# A nanobody against a PadR family regulator

Our target was a PadR family transcriptional regulator from the Terrabacteria group.

Target sequence: MQNEQIALTEAIYYTLLSLYEPLHGYGIMQKVEKMSEGRVILAAGTLYGALNNLLKKGWIEALPKSVNNRKKEYLITTQGKEIVEMELLRLQELIDNGMKIVESGGEK

Starting nanobody, numbered sequentially: EVQLVESGGGVVQPGGSLRLSCVASRITSTSLTMAWYRQTPGNQRDWLATILGDRYARYADSVKGRFTVSRDNAKNTVYLQMNSLRPEDTALYYCRDGPHDYWGQGTLVTVSS

Predicted starting complex, target first:
Amino acid sequence: MQNEQIALTEAIYYTLLSLYEPLHGYGIMQKVEKMSEGRVILAAGTLYGALNNLLKKGWIEALPKSVNNRKKEYLITTQGKEIVEMELLRLQELIDNGMKIVESGGEK
Amino acid sequence: EVQLVESGGGVVQPGGSLRLSCVASRITSTSLTMAWYRQTPGNQRDWLATILGDRYARYADSVKGRFTVSRDNAKNTVYLQMNSLRPEDTALYYCRDGPHDYWGQGTLVTVSS
Repeated sequence: MQNEQIALTEAIYYTLLSLYEPLHGYGIMQKVEKMSEGRVILAAGTLYGALNNLLKKGWIEALPKSVNNRKKEYLITTQGKEIVEMELLRLQELIDNGMKIVESGGEK
Repeated sequence: EVQLVESGGGVVQPGGSLRLSCVASRITSTSLTMAWYRQTPGNQRDWLATILGDRYARYADSVKGRFTVSRDNAKNTVYLQMNSLRPEDTALYYCRDGPHDYWGQGTLVTVSS
């Protein structure tokens, strides 16, 4: 059995989401900031460290440069999409369980 | 090497109901996300509903309240219950395995008086 998935950081989560389409590093930073309404701002060094780790895990892939595009672009892989979907399920469970307690005020 | 097969389409009067099925043949239907789309001739496929796991569903505004997606993981089957059907629901209906980007062949639904 593969190791249990550890919860994704918000930075990794939004980076993976941004890569459902091909993007280069600056594009990723802009999209992550937009999706999070300014709460998540990735410094370039942090982003490229994360991209290298995601490449090693096989969650994203680097696309070949084209004649008309000098910048390296990245794209989420099928495995990366599965990881995102596992995280979505985890978050939904957290919401469900949290709401049960909050709505009841902790009553048994 | 794996296929999604839709079924349950047919001809129905406005206001009627149909239940579509999507069965995964030889696929591990452990994919967490399955979705339903529909397509009319000359148009792109329109997203209708997505189910995450066996109970978390989202719907396009055009079908919310009329369509229900559900899933039986033991049977590797995803369902689309369609109620209060309208002529504009006439289309070819597809299921999709989100992470693997695979589509079924579709099942035709015709709503006409």

All the structures and binding outcomes here were predicted by computation, and none was measured.

## CDR3 and the target's Glu85

We began in the nanobody's CDR3 loop, with Pro99 to Ala. In terms of predicted binding, this was an improvement over the start. Proline had rested against the target's Glu82 and Glu85. Alanine lay against target Lys81 and made a backbone hydrogen bond to Glu85, as binder Leu32 now did too. Proline lacks a backbone NH, so supplying one probably helped. This design became the reference, the best so far and the base for further mutations.

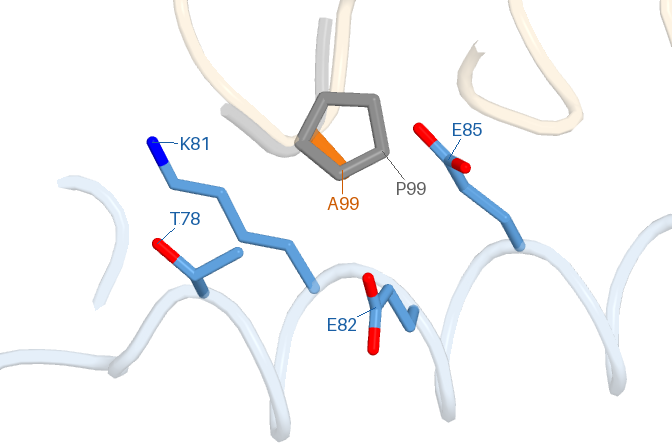
Pro99 to Ala, with the old side chain gray, the new one orange, and target Thr78, Lys81, Glu82 and Glu85 blue. Only one of the repeated predictions is pictured each time, with dashes for its possible hydrogen bonds; the text goes by what most predictions agree on, which may be fewer bonds.

Next came Ala99 to Thr, which the model said weakened the interface. Threonine still hydrogen-bonded to target Glu85, but the backbone bonds from binder positions 32 and 99 disappeared, along with contacts to target Lys81 and Thr78. Perhaps the branched side chain crowded the loop. Alanine stayed.

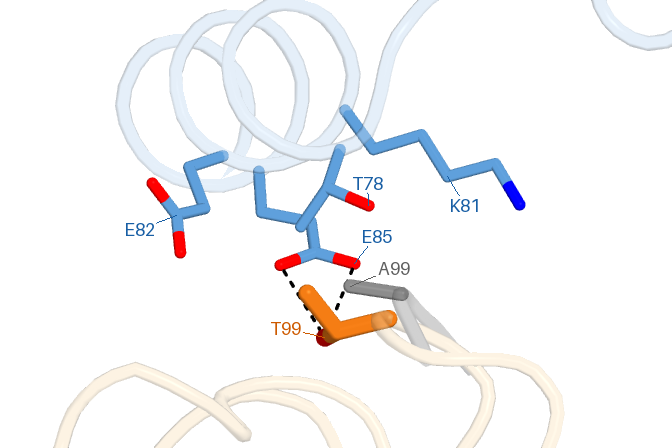
Ala99 to Thr, with target Thr78, Lys81, Glu82 and Glu85.

## CDR1 and its neighboring loops

After Ser31 to Gly in CDR1 and Tyr56 to Pro in CDR2, predicted binding was far worse than the reference's, and the nanobody could not be placed reliably. Serine had only grazed target Glu85, whereas tyrosine had covered Leu89, Gln92 and Asp96. Losing that ring was the likelier cause, though the trial did not separate the two.

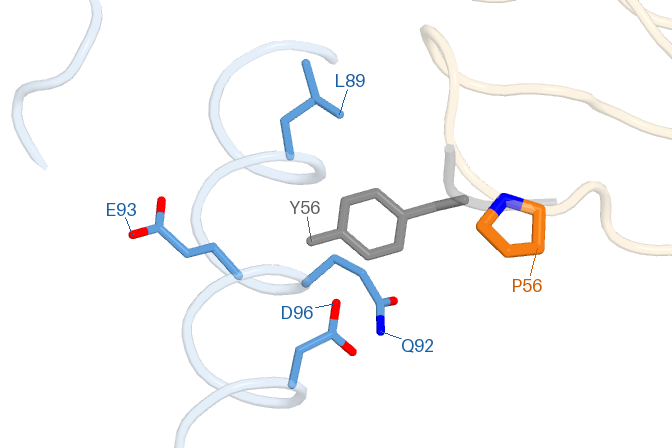
Tyr56 to Pro, with target Leu89, Gln92, Glu93 and Asp96.

Ser31 to His, on its own, was a step backward in predicted binding. Histidine found no lasting partner, binder Leu32 lost its backbone bond to target Glu85, and binder Ala99 left target Lys81. The larger residue may have unsettled its neighbors.

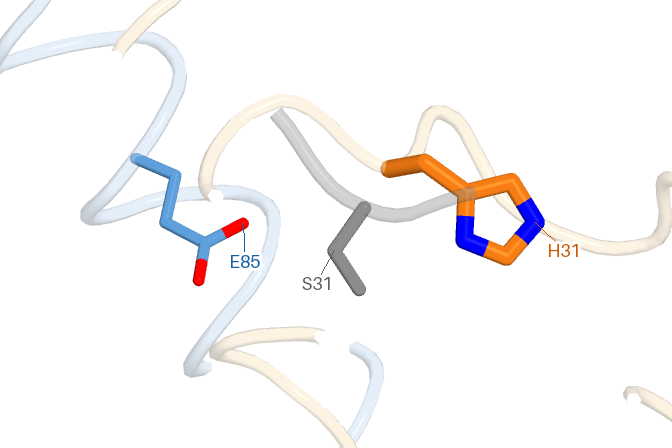
Ser31 to His, with target Glu85.

Then we had Thr33 to Ile in CDR1 with Gly98 to Ala in CDR3, and the model said the interface strengthened. Isoleucine stayed against target Glu85, hydrogen-bonding through its backbone, so threonine's hydroxyl seemed dispensable. Glycine had brushed target Lys81 and Glu85, and alanine brushed only the latter. Neither mutation could claim the credit alone, and both entered the reference.

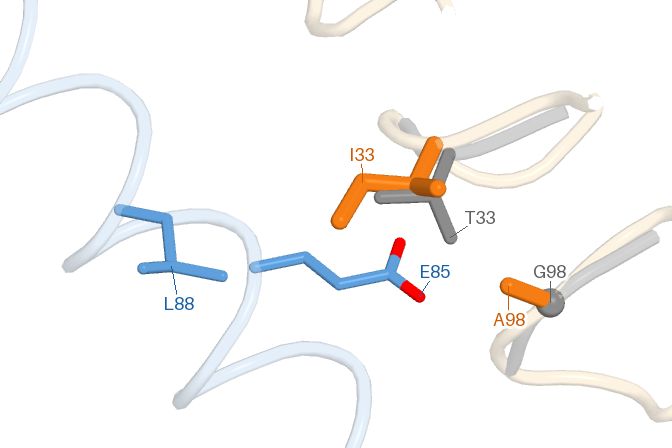
Thr33 to Ile and Gly98 to Ala, with target Glu85 and Leu88.

With Thr28 to Ile in CDR1, predicted binding was about on par with the reference. Neither residue made sustained contact with the target, which presumably explained the indifference. The mutation was not kept.

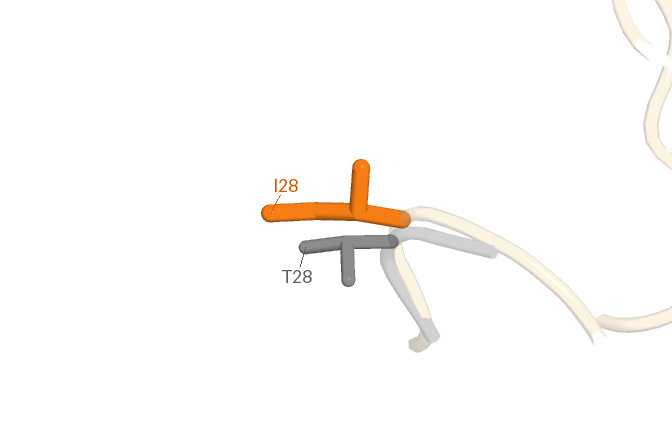
Thr28 to Ile, with no target residue near enough to draw.

## The target helix from Thr78 to Glu85

His100 to Asn, in CDR3, was a large step backward in computed binding. Histidine had leaned on target Thr78 and hydrogen-bonded to Glu82, while asparagine merely skimmed Thr78. An amide can hydrogen-bond too, but here it apparently lacked the ring's reach and surface.

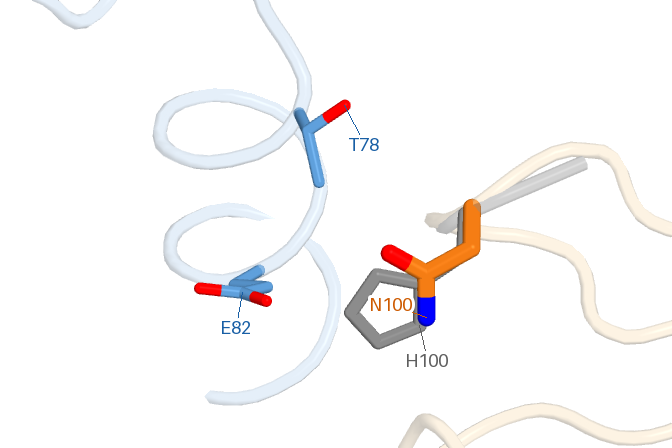
His100 to Asn, with target Thr78 and Glu82.

For Thr30 to Met in CDR1 with Ala98 to Asn in CDR3, the model gave a stronger interface. Position 30 had no stable target contact before or after, but asparagine turned a glancing touch on target Glu85 into a hydrogen bond. An amide donor suits a carboxylate, making that a plausible explanation, although it was never isolated. Both mutations joined the reference.

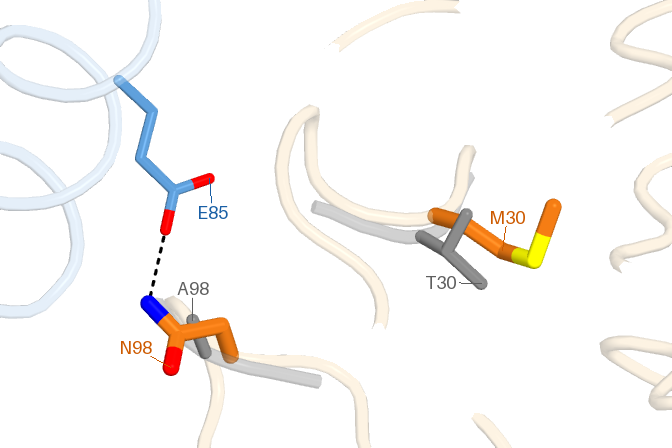
Ala98 to Asn and Thr30 to Met, with target Glu85.

## Around the target's Met86, Leu88 and Leu89

After Leu32 to Asn in CDR1 and Leu52 to Arg in CDR2, expected binding was far worse than the reference's, with no dependable placement. Consider what those leucines had done: Leu32 had nestled against target Glu85, Met86 and Leu89, and Leu52 against Leu88 and Leu89. Polar replacements probably suited this largely greasy patch poorly.

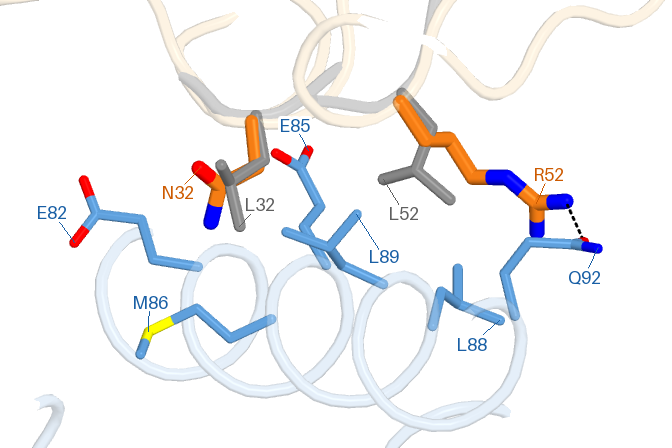
Leu32 to Asn and Leu52 to Arg, with target Glu85, Met86, Leu88 and Leu89.

What about Leu52 to Phe alone? In predicted binding, it was a major setback. The ring lost leucine's contact with target Leu88 and scarcely reached Leu89, and a new contact between binder Tyr56 and target Asp96 did not compensate. Phenylalanine is hydrophobic too, so shape seemed to matter.

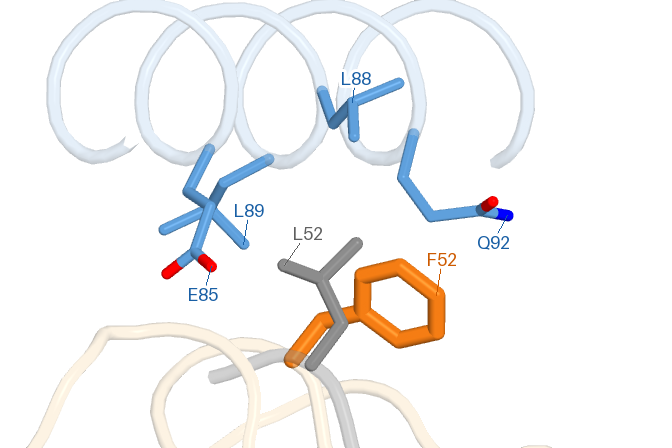
Leu52 to Phe, with target Glu85, Leu88, Leu89 and Gln92.

Leu52 to Tyr, paired with Ala99 to Asn in CDR3, greatly weakened the modelled interface. No trustworthy arrangement emerged. Extra bulk could have disturbed position 52's fit against the target leucines, position 99's against target Lys81 and Glu85, or both.

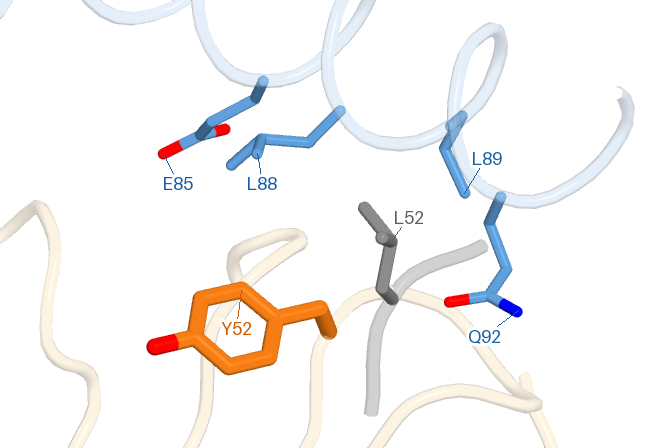
Leu52 to Tyr, with target Glu85, Leu88, Leu89 and Gln92.

With Leu52 to Pro and Tyr56 to Arg, predicted binding fell far below the reference, and the complex was too uncertain to interpret. The original pair had spanned target Leu88, Leu89, Gln92 and Glu93. That coverage was probably lost, and proline may also have distorted CDR2.

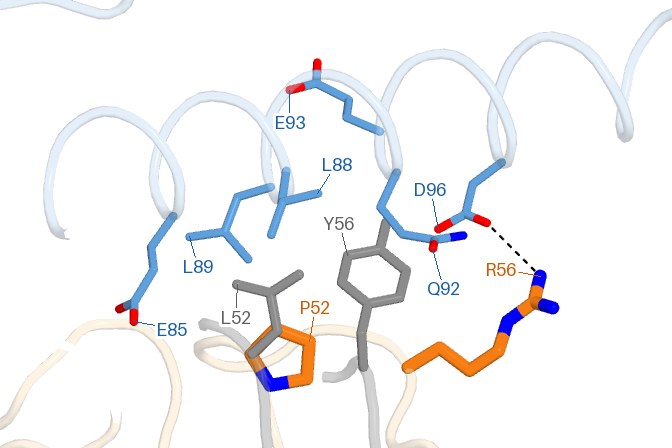
Tyr56 to Arg and Leu52 to Pro, with target Leu88, Leu89, Gln92 and Glu93.

## The loops along the helical face

Back in CDR3, Ala99 to Pro with Asp101 to Gly was a large loss in predicted binding. The nanobody's position became uncertain. Proline removed the NH that had presumably bonded to target Glu85, yet the starting design had docked with proline there. Binder Asp101, despite having no regular target partner, may therefore have supported the loop.

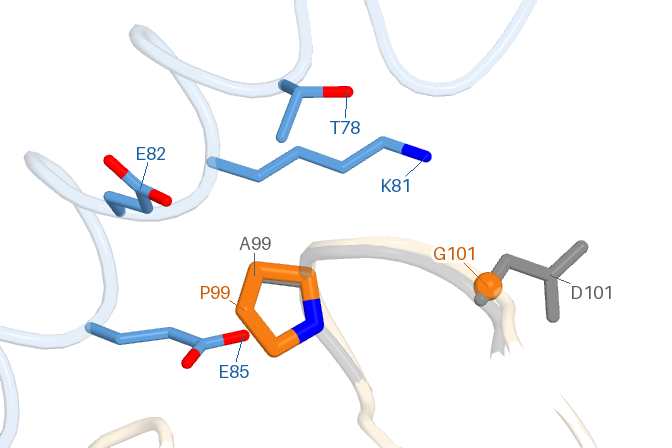
Ala99 to Pro and Asp101 to Gly, with target Lys81, Glu82 and Glu85.

The model said Leu52 to Val with Gly53 to Arg, both in CDR2, weakened the interface sharply. It offered no credible geometry. Valine may have been too short for target Leu88 and Leu89, or arginine too large where glycine had made no consistent contact.

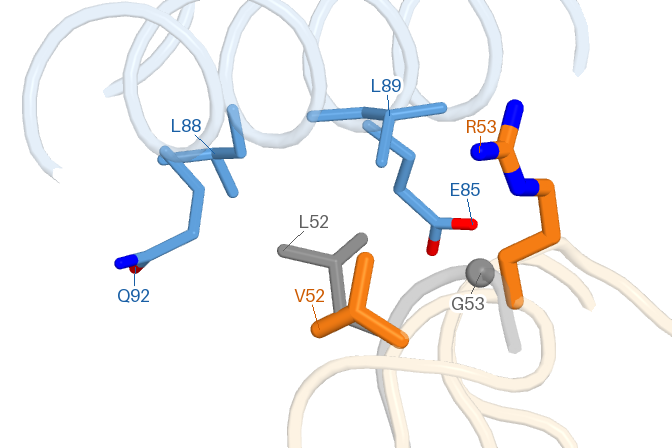
Leu52 to Val and Gly53 to Arg, with target Leu88 and Leu89.

After Leu32 to Arg and Leu52 to Ile, computed binding was far worse than the reference's. Arginine kept the backbone bond and the contacts at target Glu85 and Met86 but lost Leu89, while isoleucine kept Leu89 but lost Leu88. Binder Ile33 and Tyr56 picked up target Leu88 and Asp96, respectively. CDR3, however, let go of target Lys81 and its hydrogen bond to Glu82, suggesting a shift across the interface.

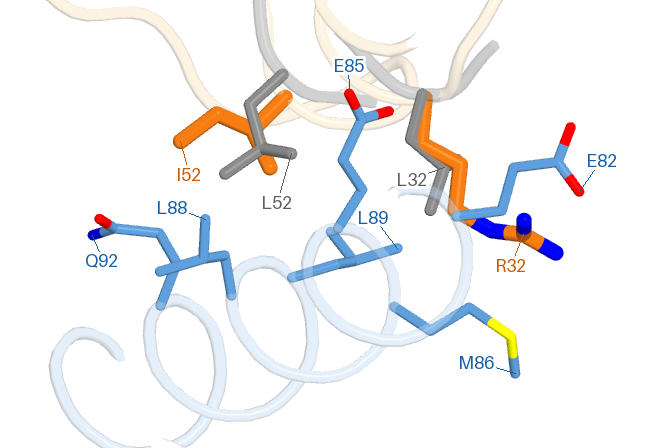
Leu32 to Arg and Leu52 to Ile, with target Glu85, Met86, Leu88 and Leu89.

Leu52 to Ile, this time with Gly53 to Tyr, was a step backward from the reference in predicted binding. Isoleucine again missed target Leu88. Tyrosine reached target Leu89, but binder Leu32 lost that same contact, so the ring may simply have displaced it.

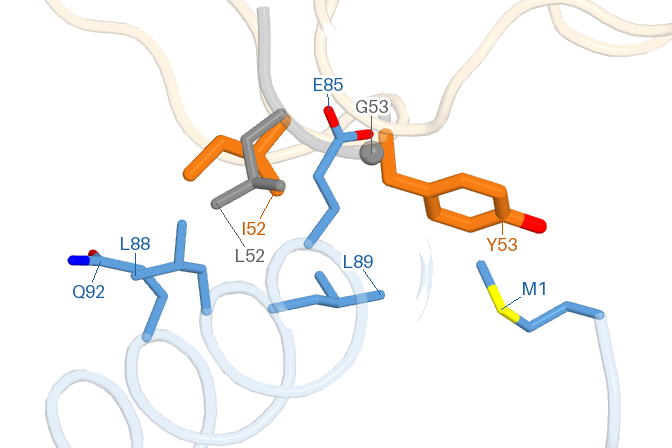
Leu52 to Ile and Gly53 to Tyr, with target Leu88 and Leu89.

Leu32 to Phe with Tyr56 to Gln left the modelled interface much weaker, without a convincing docked structure. A ring may have fitted poorly in leucine's place beside target Met86 and Leu89, and glutamine lacked the flat face tyrosine had offered Leu89, Gln92 and Glu93.

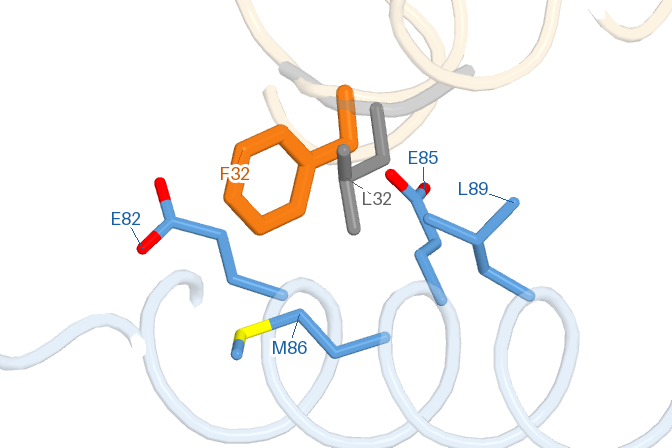
Leu32 to Phe, with target Glu82, Glu85, Met86 and Leu89.

After Tyr56 to Val and His100 to Arg, predicted binding was worse than the reference's. Valine retained only target Gln92, and binder Arg55 took up Leu89 and Glu93. Arg100 formed a salt bridge with target Glu82 but left Thr78. The charge pairing apparently could not make up for losing the rings.

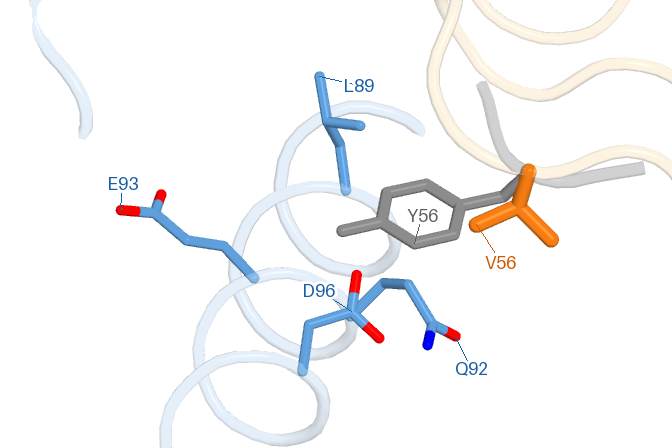
Tyr56 to Val, with target Leu89, Gln92, Glu93 and Asp96.

Leu32 to Ile, with Arg55 to Gly in CDR2, was a steep decline in predicted binding. The new contacts could not be assigned with confidence. Glycine could not supply arginine's salt bridge to target Asp96, and isoleucine's earlier branching may have spoiled the fit against target Met86 and Leu89.

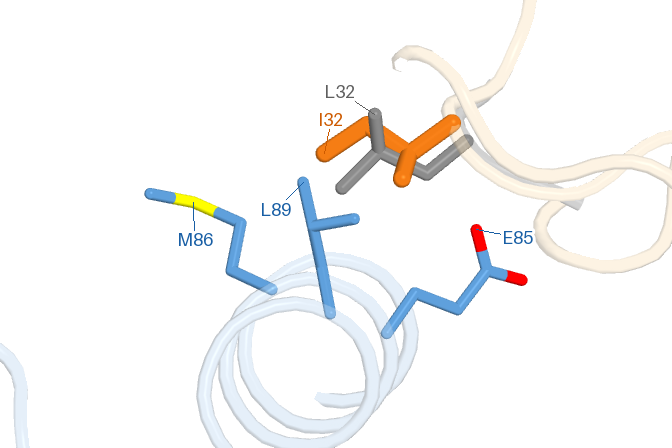
Leu32 to Ile, with target Glu85, Met86 and Leu89.

## The whole interface

The best design was thus the reference from the eighth trial, carrying Thr30 to Met, Thr33 to Ile, Gly98 to Asn and Pro99 to Ala. Its predicted binding was far better than the start's, with moderate confidence in the interface.

Final sequence: EVQLVESGGGVVQPGGSLRLSCVASRITSMSLIMAWYRQTPGNQRDWLATILGDRYARYADSVKGRFTVSRDNAKNTVYLQMNSLRPEDTALYYCRDNAHDYWGQGTLVTVSS

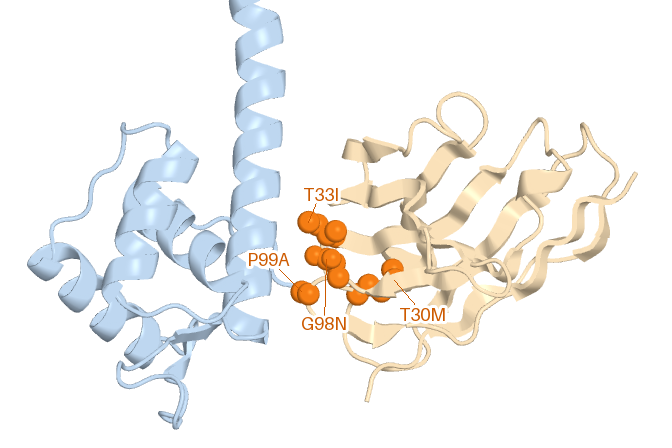
The final complex, with the target pale blue, the binder pale orange and side chains that differ from the start as orange spheres.

So what did this target want? The predictions favored surrounding its Glu85 with hydrogen bonds, from the binder's backbone at 32, 33 and 99 and from Asn98. Small alanine suited position 99 better than proline or threonine. Ile33 and Asn98 belonged to favorable pairs, but neither was tried alone.

Over the target's Met86, Leu88 and Leu89, the predictions favored leucine at binder positions 32 and 52. On the flanks, they favored binder His100 against target Thr78 and Glu82, the ring of Tyr56 across target Leu89, Gln92 and Glu93, and the positive Arg55 beside target Asp96. The evidence for 32, 55 and 56 came only from paired mutations.

The changes to avoid, by these predictions, were an aromatic ring at 52, a short amide at 100, histidine at 31 and, more tentatively, any polar or differently branched substitute for either leucine.